Mutating an antibody Fv against Candida albicans CSA2

The starting design was an antibody Fv set against the helices and loops of CSA2, a secreted hemophore from Candida albicans. All structures and binding outcomes here were computed, not measured.

Target: APAVTAAPAPAADNPYTIYPPVPKTASINGFADRIYDQIPKCAQECVKQSTSSTPCPYWDTGCLCVIPNFTGAVGNCVASKCRGADVTNFRKLAVGACAAAGVWDPYWIIPASVSSALDAAATATGN

Starting design: VH: EVQLVQSGAEVKKPGESLKISCKGSGYTFTNSPIGWVRQMPGKGLEWMGLIFPGISLTEYSPSFQGQVTISADKSITTAYLQWSSLKASDTAMYYCARFKVTRGETQISWGQGTLVTVSS VL: DIVMTQTPLSSPVTLGQPASISCRSSQSLLNEYGKSLLSWLQQRPGQPPRLLIYEASNRASGVPDRFSGSGAGTDFTLKISRVEAEDVGVYYCMQLFQLRVTFGGGTKVEIK

Computed backbone of the complex, before any changes:
């Protein structure tokens, strides 16, 4: 006889029974907490931007990844305080945190002016 | 509807350069990453890397870092995969794929593939 | 890199019988929302891959309900309850937990 297995795919009514508990707390905010210990020191204050002008709960990483008011504030701060490889490394960590939260479309969305500022800072040398 | 249309098959000799394309339509090109996947004849899928066109950020698999260049031109919604010097071992089918991953939904749209043949 | 280990390599199946394919990841694919970012692809002969299952257990649009996915964390299973002729092809697991995507080695399903 063929093997019989309990289908974990669920319950046909998935949307309401598959809501896992989301941790509703964070030390800094949901975005910053994911990467704080890995980002360059020049960016550590930058990720502490207020979340209050966003529709996102402060603990919600995936939401914060796609709100340009927040992502732009973070990006502008990094562009002003970081240089060279620190900027490039920060960008990869930010996009990676968003990917791990399941956010690939849109991903870490920043305004075009912020992207340009980060590009310029990434190529800058010195302090 | 989301479509990825790749450039046509290529027959090349070792040492030649090549740039193949993947044109996306039916979605906002700058919102989604485009990945490239190699499949050598009779073999499985290999991840080559991706590009986020909206911020020109690329991530390469270690096996392909320095071996190929992934780029995009957002004005014509096209991603590219490029070799400066082809090897016979580059003979393979190459797919581009567009990823839409959000909370509660994942969609992947695939190009039709580009066959690259590199032989003496 | 996250290593994806897929078994069996080949699954010859009598038409109408079930098939089961396993995938194990070298680290957990579970995100903070309790979702495992594991997908299953189908590649029919001569065709590009096609998404079957995302987040371990959700069927993609247009995928028949004879396909089901299960598992969480590091251990995942794709099942086909009754294999049909159109199910012949190679099946891959794929993790979307990291930007550096990785695939399982593939499992060839064929009718014997």

Numbering runs sequentially along each chain. The heavy chain gripped the target loop spanning G102 to Y107: heavy-chain V101 paired its backbone with target W104 and D105, while heavy-chain R98 formed a salt bridge to that aspartate. CDR-H2 and CDR-L3 lay along the target helix carrying K92 and V95, and CDR-L1 reached target R34, D60 and T61.

Round 1 made heavy-chain F52->L in CDR-H2, where the phenylalanine rested against target V95 and Y107. The variant's predicted affinity, set against the starting design, came out about even, and the mutation was not kept. Leucine touched the same residues, suggesting that this hydrophobic contact did not require a ring.

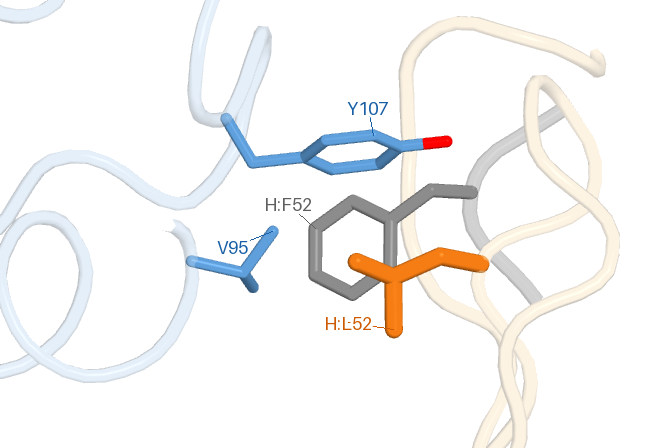
Heavy-chain F52->L beside target V95 and Y107, with the old side chain gray, the new one orange and target residues blue. Here and below, any dashes link polar atoms that lie close in one sampled model; the discussion ignores those that don't recur across predictions.

Round 2 made light-chain F97->M in CDR-L3, where the ring only grazed target A100. Once it was introduced, the modelled interaction persisted at about the same strength, so phenylalanine stayed. Methionine found no lasting contact, and the pose shifted, giving up some heavy-chain contacts with target Y107 and adding others with target K92, W104 and D105. These changes may have offset each other.

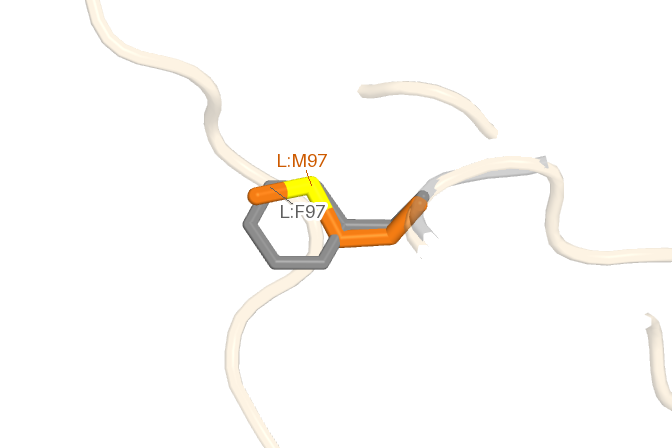
Light-chain F97->M, with the old binder laid onto the new pose and no target residue near enough to draw.

Round 3 made heavy-chain V101->R in CDR-H3, where valine lay against target G102 and W104 alongside its backbone pairing. Modelling suggested that the binder roughly retained its affinity, and the mutation was set aside. Arginine preserved both the packing and the backbone hydrogen bonds, which probably explained the tolerance.

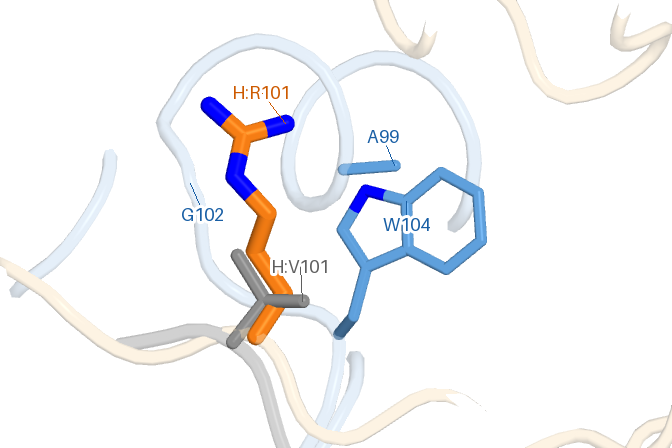
Heavy-chain V101->R near target A99, G102 and W104.

Round 4 made heavy-chain K100->H, replacing a CDR-H3 lysine that leaned on target D105. The variant versus the best design so far: they were predicted to bind about the same, and lysine stayed. Histidine added a hydrogen bond to that aspartate, but packing against target V22, G102 and Y107 thinned, perhaps cancelling any benefit.

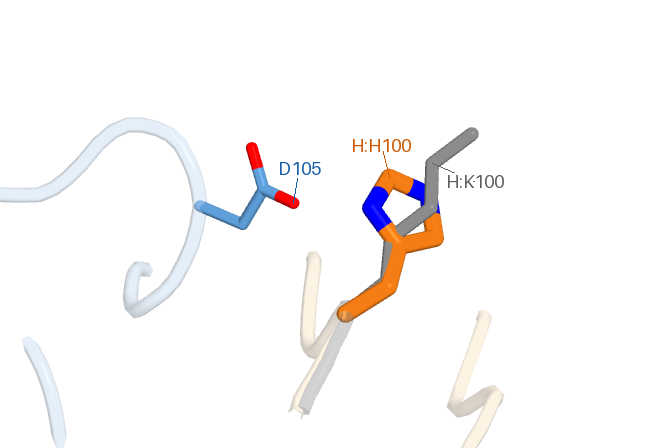
Heavy-chain K100->H beside target D105, with the old binder laid onto the new pose.

Round 5 made heavy-chain F52->Y, again at the contact with target V95 and Y107. This variant's predicted affinity came out behind the best design so far, and it was dropped. Tyrosine kept both contacts, but heavy-chain L57 and light-chain L99 came away from target V95. Since leucine had been tolerated, the added hydroxyl may have been too bulky or polar for this patch.

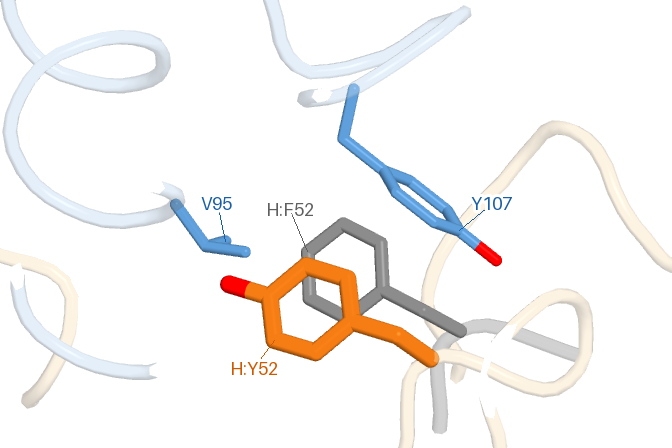
Heavy-chain F52->Y with target V95 and Y107.

Round 6 made light-chain S57->F in CDR-L2, where serine had no persistent target contact. Once it was introduced, the predicted interaction weakened, so serine stayed. The complex could not be placed reliably, leaving no contacts to explain the loss.

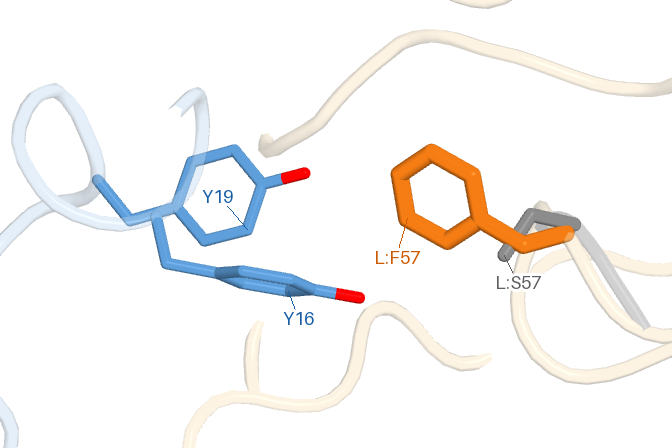
Light-chain S57->F near target Y16 and Y19, with the old binder laid onto the new pose.

Round 7 made light-chain F97->W, at the ring that skimmed target A100. Modelling suggested that affinity was largely retained, and the mutation was not carried forward. Tryptophan also just brushed that alanine. Together with the methionine result, this suggested a peripheral position contributing little packing.

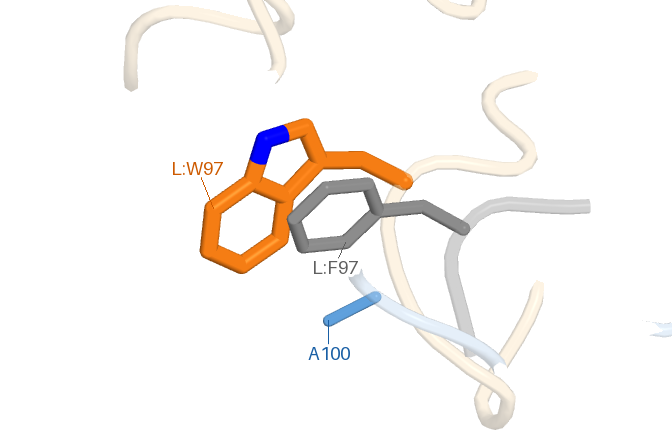
Light-chain F97->W beside target A100.

Round 8 combined heavy-chain S32->K, light-chain F97->W and light-chain L99->R. The CDR-H1 serine had hydrogen-bonded to target D105, the phenylalanine had grazed target A100, and the CDR-L3 leucine had covered target V95, G96 and A99. The variant versus the best design so far: it was predicted to bind far more weakly, and was discarded. No dependable pose emerged. Because the tryptophan had been tolerated alone, suspicion fell on the long, charged residues replacing a small polar contact and a hydrophobic one, though neither was tested separately.

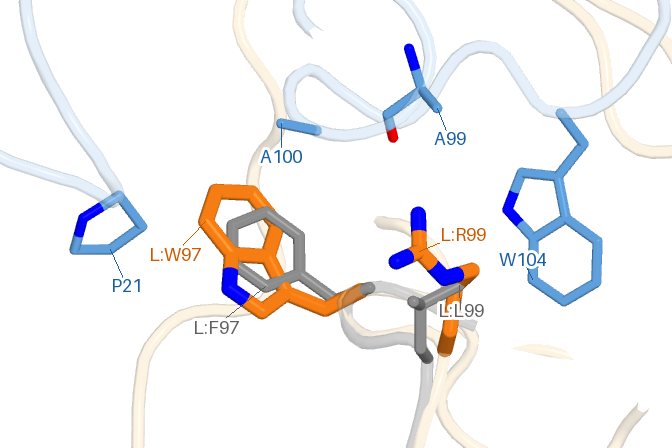
Light-chain L99->R and F97->W near target P21, A99, A100 and W104, with the old binder laid onto the new pose.

Round 9 made light-chain E32->Q in CDR-L1, where glutamate formed a salt bridge with target R34 and a hydrogen bond with target T61. The variant's predicted affinity came out ahead, making it the best design so far. Glutamine rested against target R34, kept the hydrogen bond and added bonds to the backbone of target W59 and T61. An amide can donate hydrogen bonds as well as accept them, which probably suited this loop better than a negative charge.

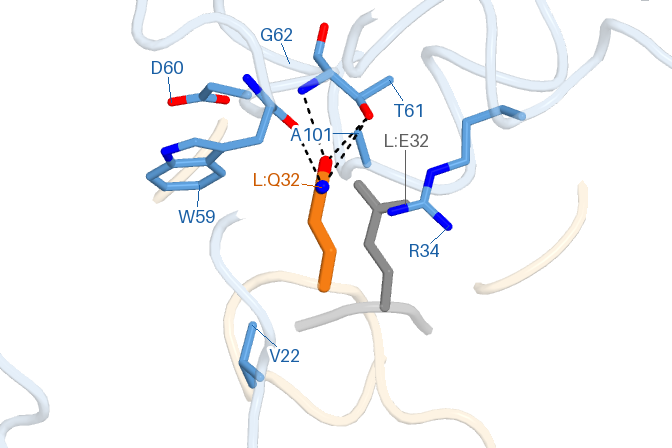
Light-chain E32->Q among target residues including R34, W59, D60 and T61.

Round 10 made heavy-chain G54->D on that new background, at a CDR-H2 glycine whose backbone hydrogen-bonded to target Y107. Once it was introduced, the modelled interaction weakened, and glycine stayed. Aspartate bonded to and lay against the tyrosine, but heavy-chain I55 lost its contact with that ring, and light-chain Q32 lost its bond to target W59. Fitting a charged side chain here may have disturbed the neighbouring packing.

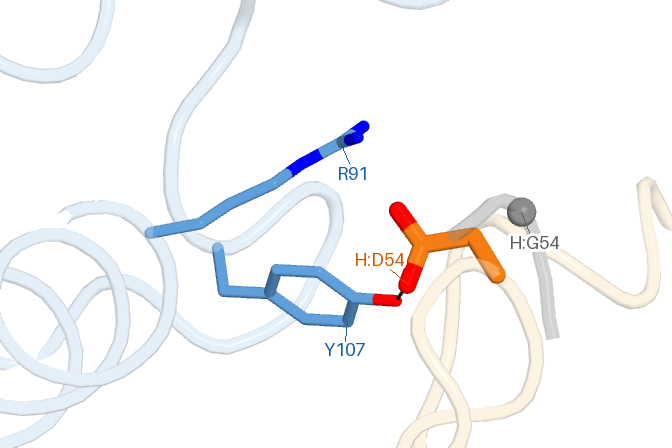
Heavy-chain G54->D with target R91 and Y107.

Round 11 made heavy-chain E59->Y in CDR-H2. The glutamate, originally salt-bridged to target K92, by now scarcely reached it. Modelling suggested that the binder gained affinity, and the mutation was kept. Tyrosine lay against target K92 and V95 and hydrogen-bonded to the lysine's backbone, while the backbone of heavy-chain T58 also bonded to that lysine. A ring with a polar tip apparently fitted the helix better than a loosely engaged charge.

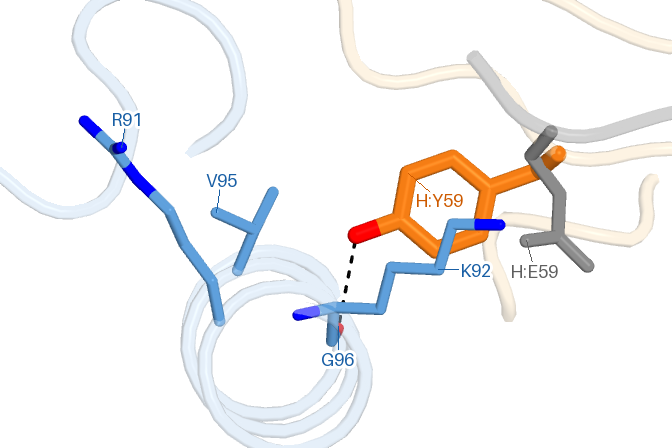
Heavy-chain E59->Y beside target R91, K92, V95 and G96.

Round 12 made heavy-chain V101->L, where valine touched target W104 and paired with the backbone of target W104 and D105. The variant versus the best design so far: it was expected to bind more weakly, and was dropped. Leucine kept the local contacts, but elsewhere some were gained and others lost, including bonds from heavy-chain T58 to target K92 and light-chain Q32 to the target T61 backbone. Arginine had been tolerated on the earlier background, so size alone seemed an unlikely cause, and the reason stayed unclear.

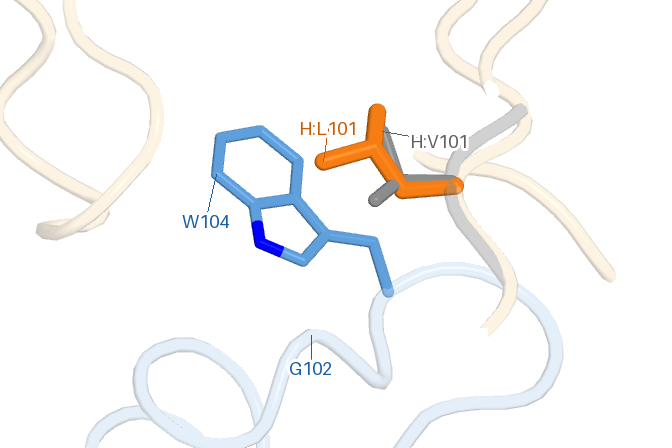
Heavy-chain V101->L with target G102 and W104.

Round 13 made light-chain V101->W in CDR-L3, where valine lightly touched target W104. The variant's predicted affinity came out far behind the best design so far, and valine stayed. There was no trustworthy pose to inspect, but the large indole may have crowded the space occupied by the target tryptophan.

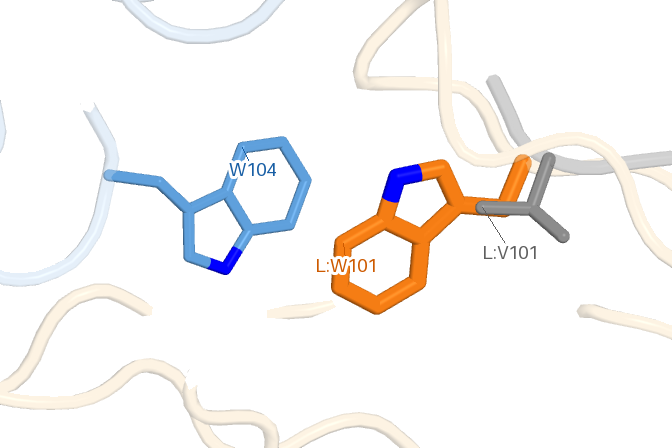
Light-chain V101->W beside target W104.

Round 14 combined heavy-chain E105->D, light-chain F97->R and light-chain Q98->E. The CDR-H3 glutamate had no lasting target contact; in CDR-L3, the phenylalanine grazed target A99 and A100, and the glutamine grazed target W104. Once these were introduced, the predicted interaction strengthened, and all were kept. The aspartate still made no steady contact, while the arginine and the new glutamate only brushed target A100 and W104, respectively. These contacts did not explain the gain, and no single mutation could be credited.

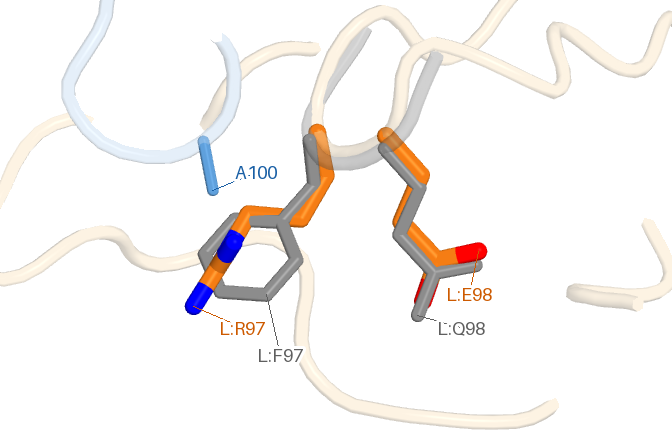
Light-chain F97->R and Q98->E near target A100.

That variant was the best overall, carrying heavy-chain E59->Y and E105->D with light-chain E32->Q, F97->R and Q98->E. It was predicted to bind far better than the start, with moderate confidence in the modelled interface.

Final design: VH: EVQLVQSGAEVKKPGESLKISCKGSGYTFTNSPIGWVRQMPGKGLEWMGLIFPGISLTYYSPSFQGQVTISADKSITTAYLQWSSLKASDTAMYYCARFKVTRGDTQISWGQGTLVTVSS VL: DIVMTQTPLSSPVTLGQPASISCRSSQSLLNQYGKSLLSWLQQRPGQPPRLLIYEASNRASGVPDRFSGSGAGTDFTLKISRVEAEDVGVYYCMQLRELRVTFGGGTKVEIK

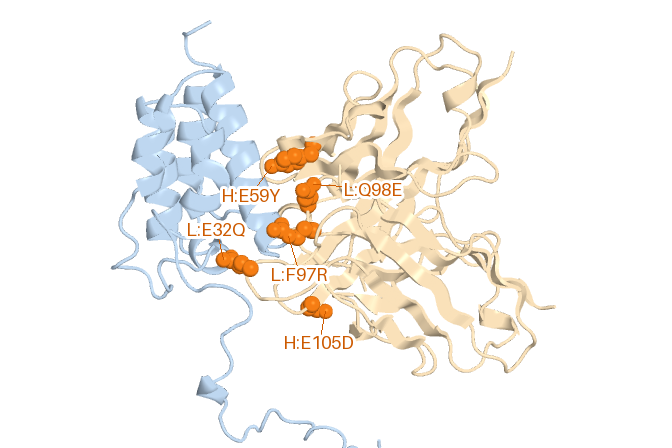
The whole final complex, with the target pale blue, the binder pale orange and side chains that differ from the start as orange spheres.

The predictions favored keeping target W104 enclosed by hydrophobic side chains, including heavy-chain P33, F99 and V101 and light-chain L96. Target D105 was held by a small hydrogen-bond donor at heavy-chain 32, a positive charge at heavy-chain 98 and backbone pairing at heavy-chain 101. Along the target helix, they favored tyrosine at heavy-chain 59 beside nonpolar residues at heavy-chain 52 and 57 and light-chain 99. Near target T61 they preferred a neutral amide at light-chain 32, with light-chain Y33 and heavy-chain R103 engaging target D60. Light-chain 97 accepted varied side chains. The predictions argued against tyrosine at heavy-chain 52, aspartate at heavy-chain 54, leucine at heavy-chain 101, large aromatics at light-chain 57 or 101, and the combination that put positive charges at heavy-chain 32 and light-chain 99.